# Side-chain swaps in a minibinder against a Natrinema DUF7344 protein

The target was a DUF7344 domain-containing protein from Natrinema.

Target sequence: MRQPHSTHLETDTVFAILSNPTDRSVVRYLCTVRETTVRELARQIATSERNDAPSEAGPTARPAVVTALHHNHLPRLDTHAVVSYDDSADNVTRGANFEEIEAFVEPLEARHVE

Starting binder: MERYREAIREFLNNRELREALKEEYLRRFPKLAGLSPDRKVLLFLILLMEWMERRGLGPRRIHEAIEEYKREHPEEWERAVREFAR

Predicted structure:
């Protein structure tokens, strides 16, 4: 049976994901948990950005992040099988290609965490 | 703006710099050893981003600058990548 998504992530796709702060945050969080929700992801991303982002914090920023995740980031990551996203269930898990991108997150995370 | 282009040009034209960063990363992250040629391009990009960040350049602008440089200097880019991926 053929896989429903790509069996191999193209180089440009991986680079685009790793270069996008929101996409990278999703992948990084899923390295620490195996399953999450869109709302939890939005909370984690908003919390992470508060120290380095312009002062735009507040309740309205969280709804905008939820919308962007639901409408833009998660469908695209799901298309590439990086995540498995069920938009009706508000459920996000690691996709079949997660391990391909995970190998490059650790080197990038070490640069930024320190 | 011009700082981004200078950093990229230095990386593309300094094989010794690229090899030093590669050796550092392979020592710290052994999983990056033995990559296929197309995945070595990803390592190349990661090392370039690390170099540009060491130069104090902001991460969001780095991606745009790299894409712009590839468009403007495709032969220079392809030569450096080919050397690295061998």
């Amino acid at each position: 049976m053929r896989q429903p998504h790509s069996t191999h992530l193209e180089t440009d796709t991986v680079f685009a994901i790793l270069s996008n702060p929101t996409d990278r945050s999703v992948v990084r969080y899923l390295c620490t948990v195996r399953e999450t929700t869109v709302r939890e992801l939005a909370r984690q991303i908003a919390t992470s950005e508060r120290n380095d982002a312009p002062s735009e914090a507040g309740p309205t920023a969280r709804p905008a992040v939820v919308t962007a995740l639901h409408h833009n980031h998660l469908p695209r990551l799901d298309t590439h099988a990086v995540v498995s996203y069920d938009d009706s269930a508000d459920n996000v898990t690691r996709g079949a290609n997660f391990e391909e991108i995970e190998a490059f997150v650790e080197p990038l995370e070490a640069r930024h965490v320190e | 703006m011009e700082r981004y282009r200078e950093a990229i040009r230095e990386f593309l034209n300094n094989r010794e710099l690229r090899e030093a960063l590669k050796e550092e990363y392979l020592r710290r992250f052994p999983k990056l050893a033995g990559l296929s040629p197309d995945r070595k391009v990803l390592l190349f990009l990661i090392l370039l981003m690390e170099w540009m960040e060491r130069r104090g350049l902001g991460p969001r602008r780095i991606h745009e600058a790299i894409e712009e440089y590839k468009r403007e200097h495709p032969e220079e880019w392809e030569r450096a990548v080919r050397e690295f991926a061998r």

All structures and binding effects described here, however plausible, were computed rather than measured.

## Contacts with the target's C-terminal stretch

K31->F, in the binder's helix 3, was evaluated for its effect on binding, and the prediction was favorable. The lysine had made no steady contact, whereas the phenylalanine packed against target P107. An aromatic face suits a proline ring, which probably explains the gain. The swap was kept.

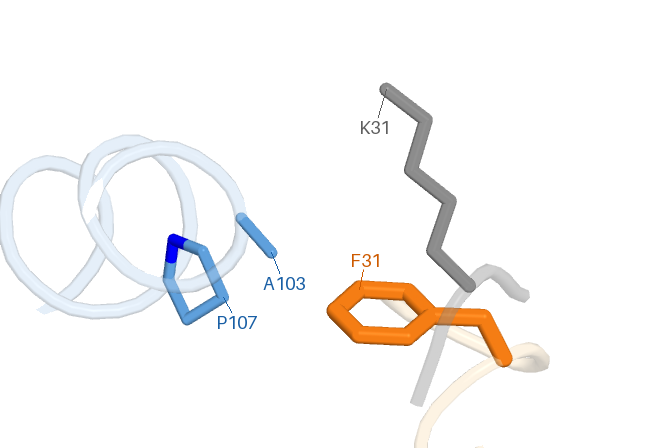
K31->F beside target A103 and P107, with the old side chain gray, the new one orange and target residues blue. Here and below, any dashes link polar atoms that lie close in one sampled model; the discussion ignores those that don't recur across predictions.

According to the structural model, M49->L/E50->N/I66->V greatly increased binding. In binder helix 4, L49 retained the methionine's packing on target F15, S19 and L108, but not R111. E50 had rested against target R111, while N50 hydrogen-bonded to the backbone of target L108 and A110, a task suited to a short amide. V66, in helix 5, covered target F15 as the isoleucine had. Binder E53 lost its salt bridge to target R111, but binder L21, E24 and R28 now engaged the target's tail. No swap could be credited separately, and all three were carried forward.

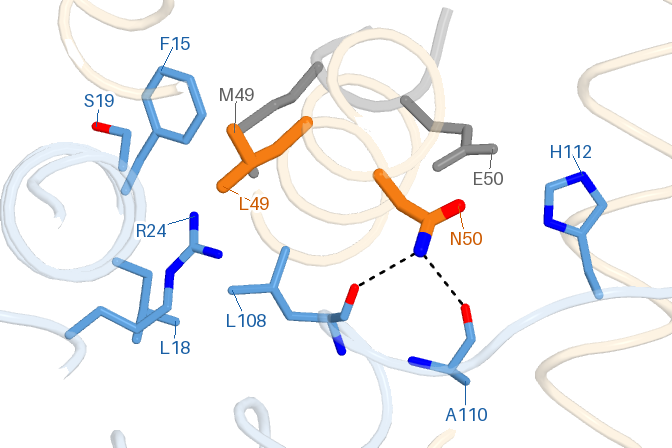
M49->L/E50->N among target F15, S19, L108 and A110.

## The faces of binder helices 2 and 4

The next mutant was L21->Y/R39->D. Relative to the best design so far, its predicted affinity was sharply lowered. L21, in helix 2, had lain against target H112. R39, in helix 4, had hydrogen-bonded to target H8, T11 and the L9 backbone, formed a salt bridge with target E100 and leaned on target F104. Aspartate is short and would repel E100, making it the likelier culprit, but the mutant could not be placed reliably on the target. It was dropped.

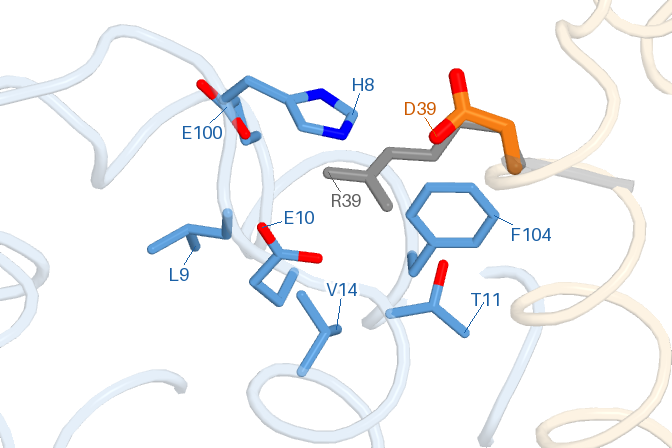
R39->D near target H8, T11, E100 and F104, with the mutant laid onto the earlier design's pose.

Modelling placed L21->M/L45->Y far below the best design so far. M21 still touched target H112. In helix 4, L45 had packed on target F15, and the tyrosine reached target T11 as well. A larger, more polar ring may have fitted poorly there, but the contacts did not explain so large a loss. Both leucines stayed.

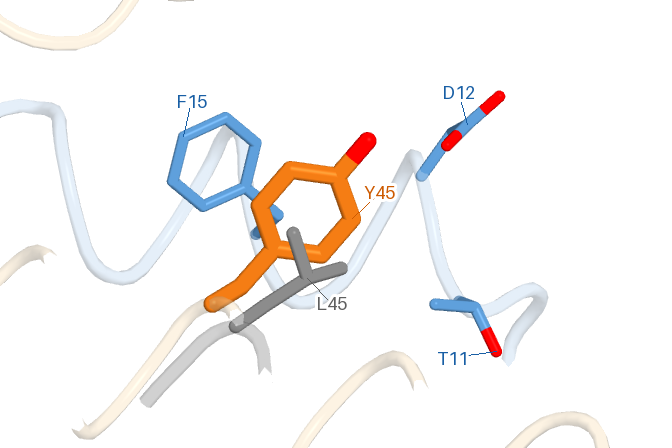
L45->Y beside target T11, D12 and F15.

R28->Q/R39->E/E53->R severely compromised predicted affinity. R28, in helix 2, had hydrogen-bonded to the backbone of target R111. In helix 4, R39 and E53 had paired with target E100 and R24, so both charge reversals would be expected to turn attraction into repulsion. No trustworthy pose emerged to test this, and the mutant was discarded.

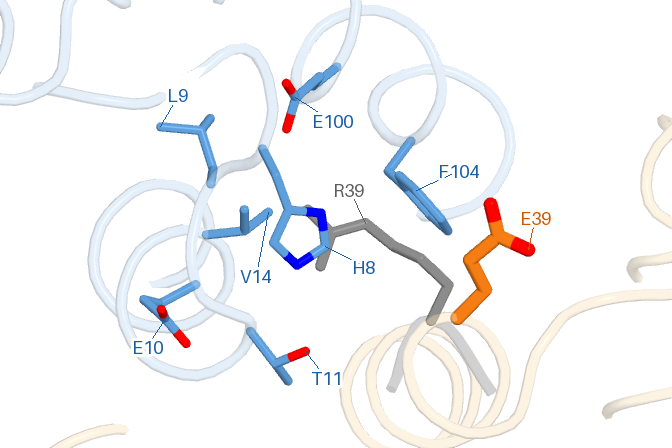
R39->E near target H8, T11, E100 and F104, with the mutant superposed on the earlier design's pose.

## Around target T11, D12 and F15

For H63->Y/E67->Q, both in binder helix 5, the computed effect on binding was favorable. H63 had packed on target F15 and A16. The tyrosine did likewise, extended to target S19 and hydrogen-bonded to target D12. E67 had held its negative charge near that same aspartate, whereas Q67 formed a hydrogen bond with it. Exchanging repulsion for neutral donors plausibly helped, although binder E24 lost its bond to the target's V113 backbone. Both swaps were retained.

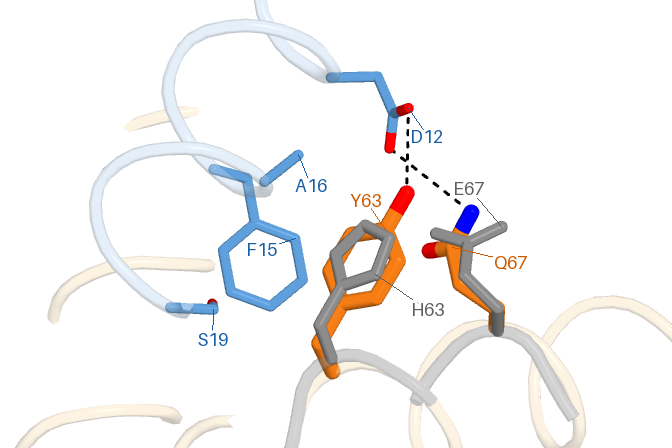
H63->Y/E67->Q facing target D12, F15, A16 and S19.

In the model, L42->Q greatly decreased binding. This helix 4 leucine had sat among target T11, V14 and F104. Glutamine found a hydrogen bond to the target's L9 backbone but lost V14, and binder D38 and R39 gave up hydrogen bonds to target T11 and L9. A polar amide apparently suited this largely nonpolar site poorly, so leucine remained.

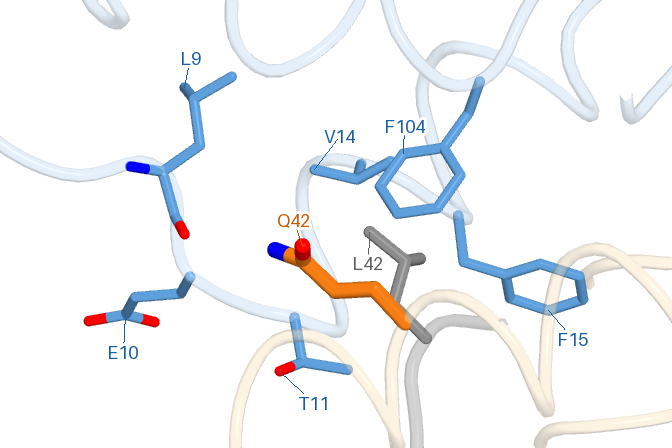
L42->Q among target L9, T11, V14 and F104.

## Binder loops and peripheral positions

With F29->Y/G34->N/I46->V, predicted affinity fell far below that of the best design so far. F29, in a loop, had packed on target E106, P107 and A110. The tyrosine hydrogen-bonded to E106 but left A110, while binder Y25 lost its bond to the target's P107 backbone and binder F31 lost its packing on that proline. Position 34, in helix 3, had no steady contact before or after. V46, in helix 4, kept the isoleucine's contact with target L108 and added F104. The loosening around the proline may have mattered, and none of the swaps was kept.

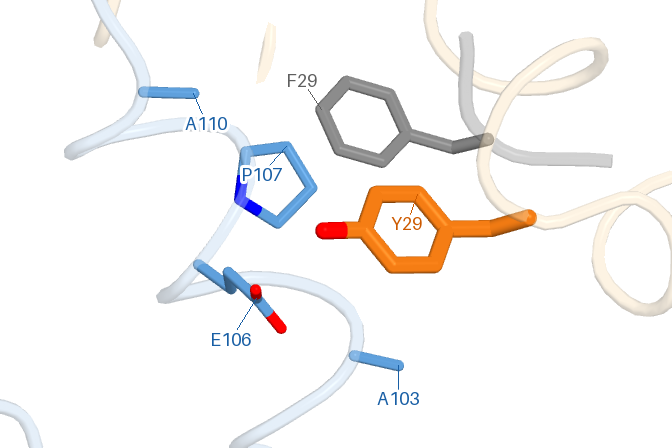
F29->Y beside target A103, E106, P107 and A110.

The calculation put Y69->F/W77->F about level with the best design so far. These positions, in helices 5 and 6, made no steady target contact with either side chain, which probably explains their tolerance. The design stayed unchanged.

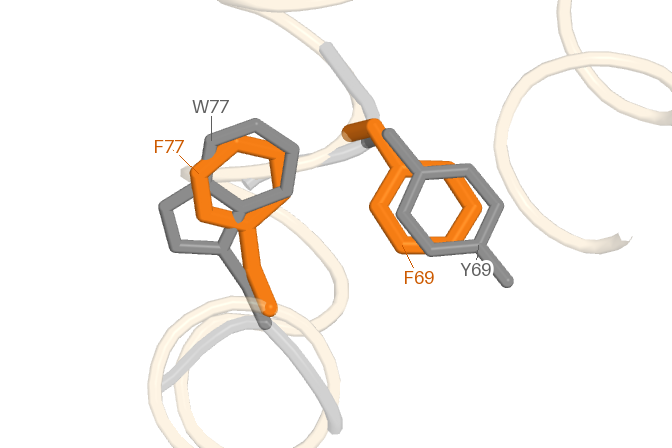
Y69->F/W77->F, with no target residue near enough to draw.

F29->Y/S36->P/R60->E reduced predicted affinity. Y29 again lost target A110, this time bonding to the target's E106 backbone. Loop position 36 had no steady contact as serine or proline. R60, in helix 5, had shared a backbone-to-backbone hydrogen bond with target S19, whereas E60 only grazed target P21. Blame could not be apportioned, and the mutant was set aside.

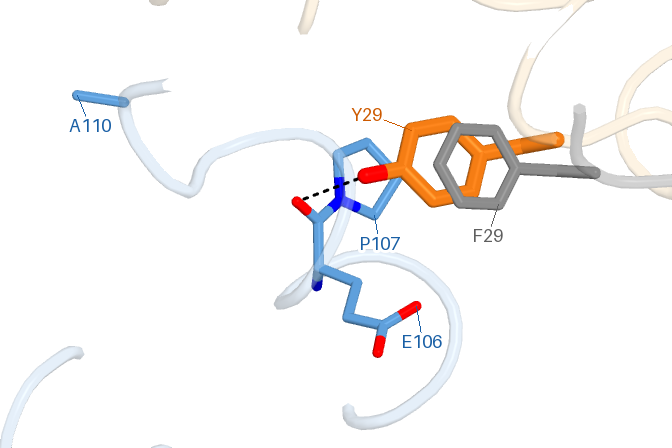
F29->Y against target E106, P107 and A110.

S36->P was then evaluated alone, and the prediction was unfavorable. Neither residue held a contact, yet binder F31 left target P107, L49 left target F15, and N50 lost its bond to the target's A110 backbone. Proline restricts the backbone and may have altered the loop leading into helix 4. It could therefore have accounted for the previous mutant's loss too. Serine stayed.

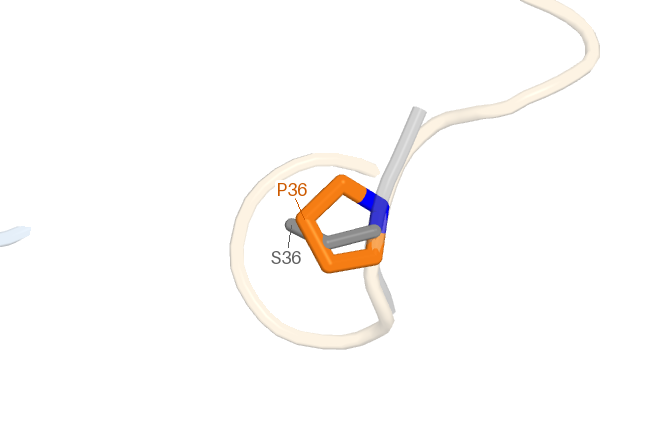
S36->P, with no target residue close enough to show.

According to the model, F29->Y/D38->E/R60->E greatly weakened binding. Y29 once more lacked target A110. D38, in helix 4, had hydrogen-bonded to target H8, and the longer glutamate kept only its backbone bond to target T11. E60 packed on target P21 instead of bonding to target S19. Binder Y25, F31 and R39 also lost contacts, suggesting a widespread disturbance. The mutant was rejected.

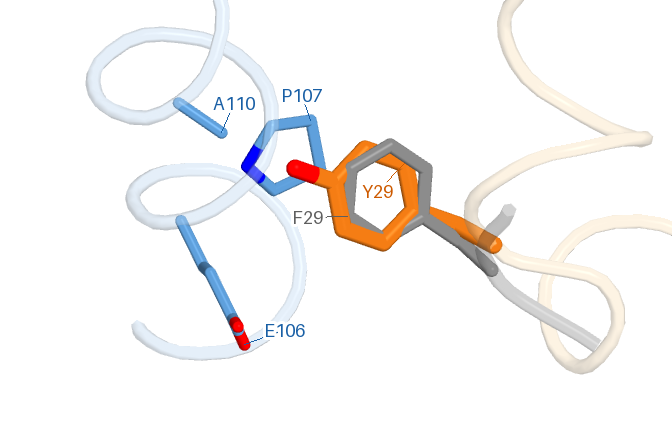
F29->Y next to target E106, P107 and A110.

## Along binder helices 4 and 5 and back to helix 2

Next came I46->Y/N50->R/Y63->V, whose predicted affinity was far lower than that of the best design so far. No dependable pose was obtained, so only the old contacts offered clues. Bulkier residues may have crowded the sites where I46 met target L108 and N50 bonded to the target's backbone. Valine, for its part, could not reproduce the hydrogen bond from Y63 to target D12. Nothing was carried forward.

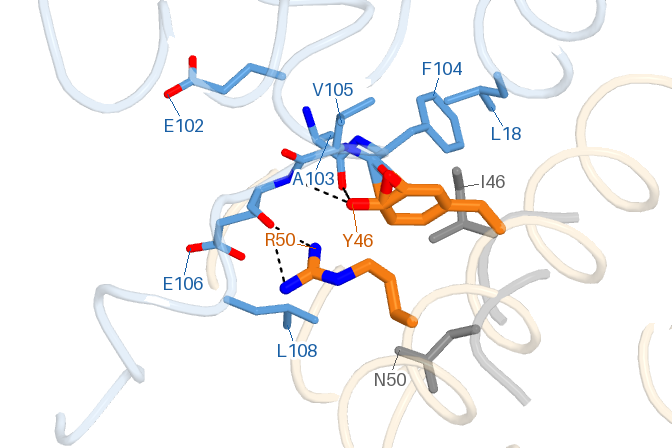
I46->Y/N50->R near target L18, F104 and L108.

Modelling ranked L42->Y/R60->Q/Y63->T far below the best design so far. The binder shifted on the target. Y42 kept target V14 and F104 and hydrogen-bonded to target E100, but left T11. Q60 had no steady contact in place of the bond to target S19. T63 touched target F15 and bonded to S19, but lost D12 and A16. As with glutamine at position 42, binder D38 and R39 lost hydrogen bonds, hinting that leucine helped seat them. The mutant was not adopted.

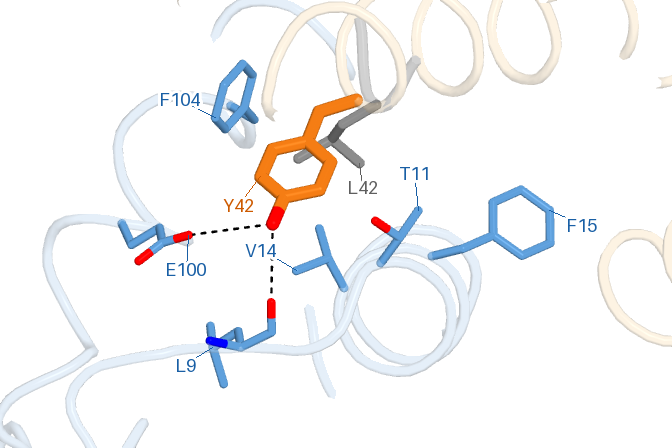
L42->Y among target T11, V14, E100 and F104.

R39->K/V41->A/R54->H, all in helix 4, heavily compromised predicted affinity. In a shifted pose, K39 paired with target D12 rather than E100 and made none of the arginine's hydrogen bonds. A41 lost the valine's faint contact with target T11. R54 had bonded to the backbone of target E109 and A110, whereas H54 merely brushed target P107. Positive charge alone seemed insufficient at position 39, though the swaps were not separated. All three were dropped.

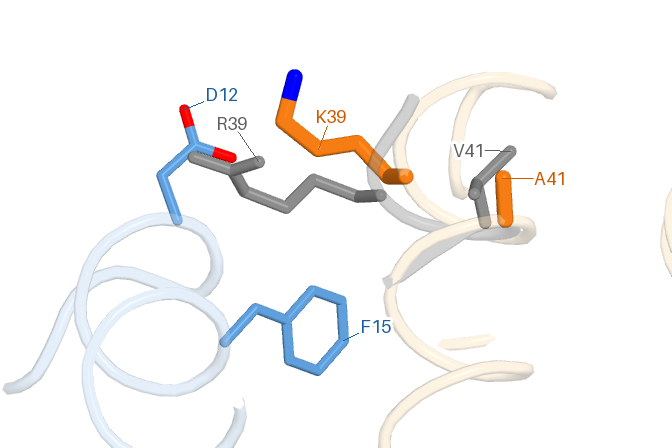
R39->K/V41->A near target D12 and F15, with the old binder laid onto the new pose.

The computed verdict on R18->Q/F29->Y was unfavorable. Position 18, in helix 2, had no steady contact either way. As in every mutant containing it, Y29 lost target A110 and binder F31 lost target P107. The added hydroxyl was thus the likelier cause, although it was never tested alone. Neither swap was kept.

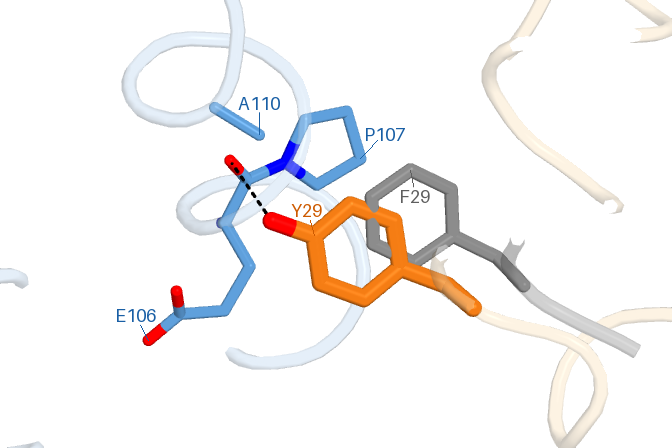
F29->Y alongside target E106, P107 and A110.

## The interface as a whole

The best design overall carried K31->F/M49->L/E50->N/H63->Y/I66->V/E67->Q. It had a confidently modelled interface and was predicted to bind far better than the starting binder.

Final binder: MERYREAIREFLNNRELREALKEEYLRRFPFLAGLSPDRKVLLFLILLLNWMERRGLGPRRIYEAVQEYKREHPEEWERAVREFAR

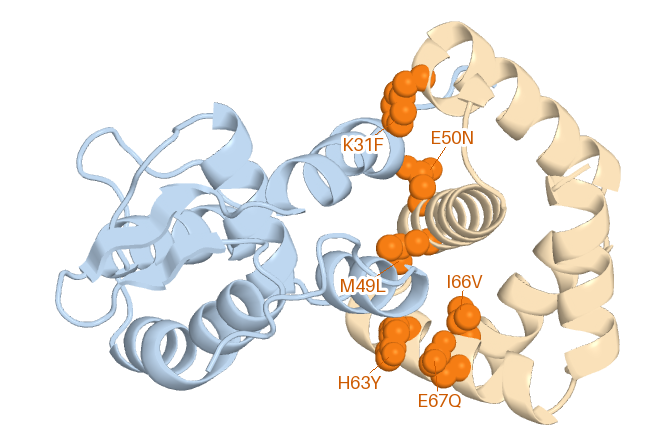
The final complex, with the target pale blue, the binder pale orange and side chains that differ from the start as orange spheres.

The predictions favored nonpolar side chains of moderate size over target V14, F15, F104 and L108, supplied by binder L42, L45, I46, L49 and V66, and phenylalanines at binder positions 29 and 31 against target P107. Around these, they favored arginine at binder position 39 for target H8, T11 and E100, neutral donors at 63 and 67 for target D12, and N50, R28 and R54 for the target's C-terminal backbone.

They disfavored glutamine at binder position 42 and proline at 36, each tested alone. With less certainty, because other swaps came along, they argued against replacing binder R39 or R60, placing acids opposite target D12 or E100, and putting tyrosine at binder positions 29, 42, 45 or 46.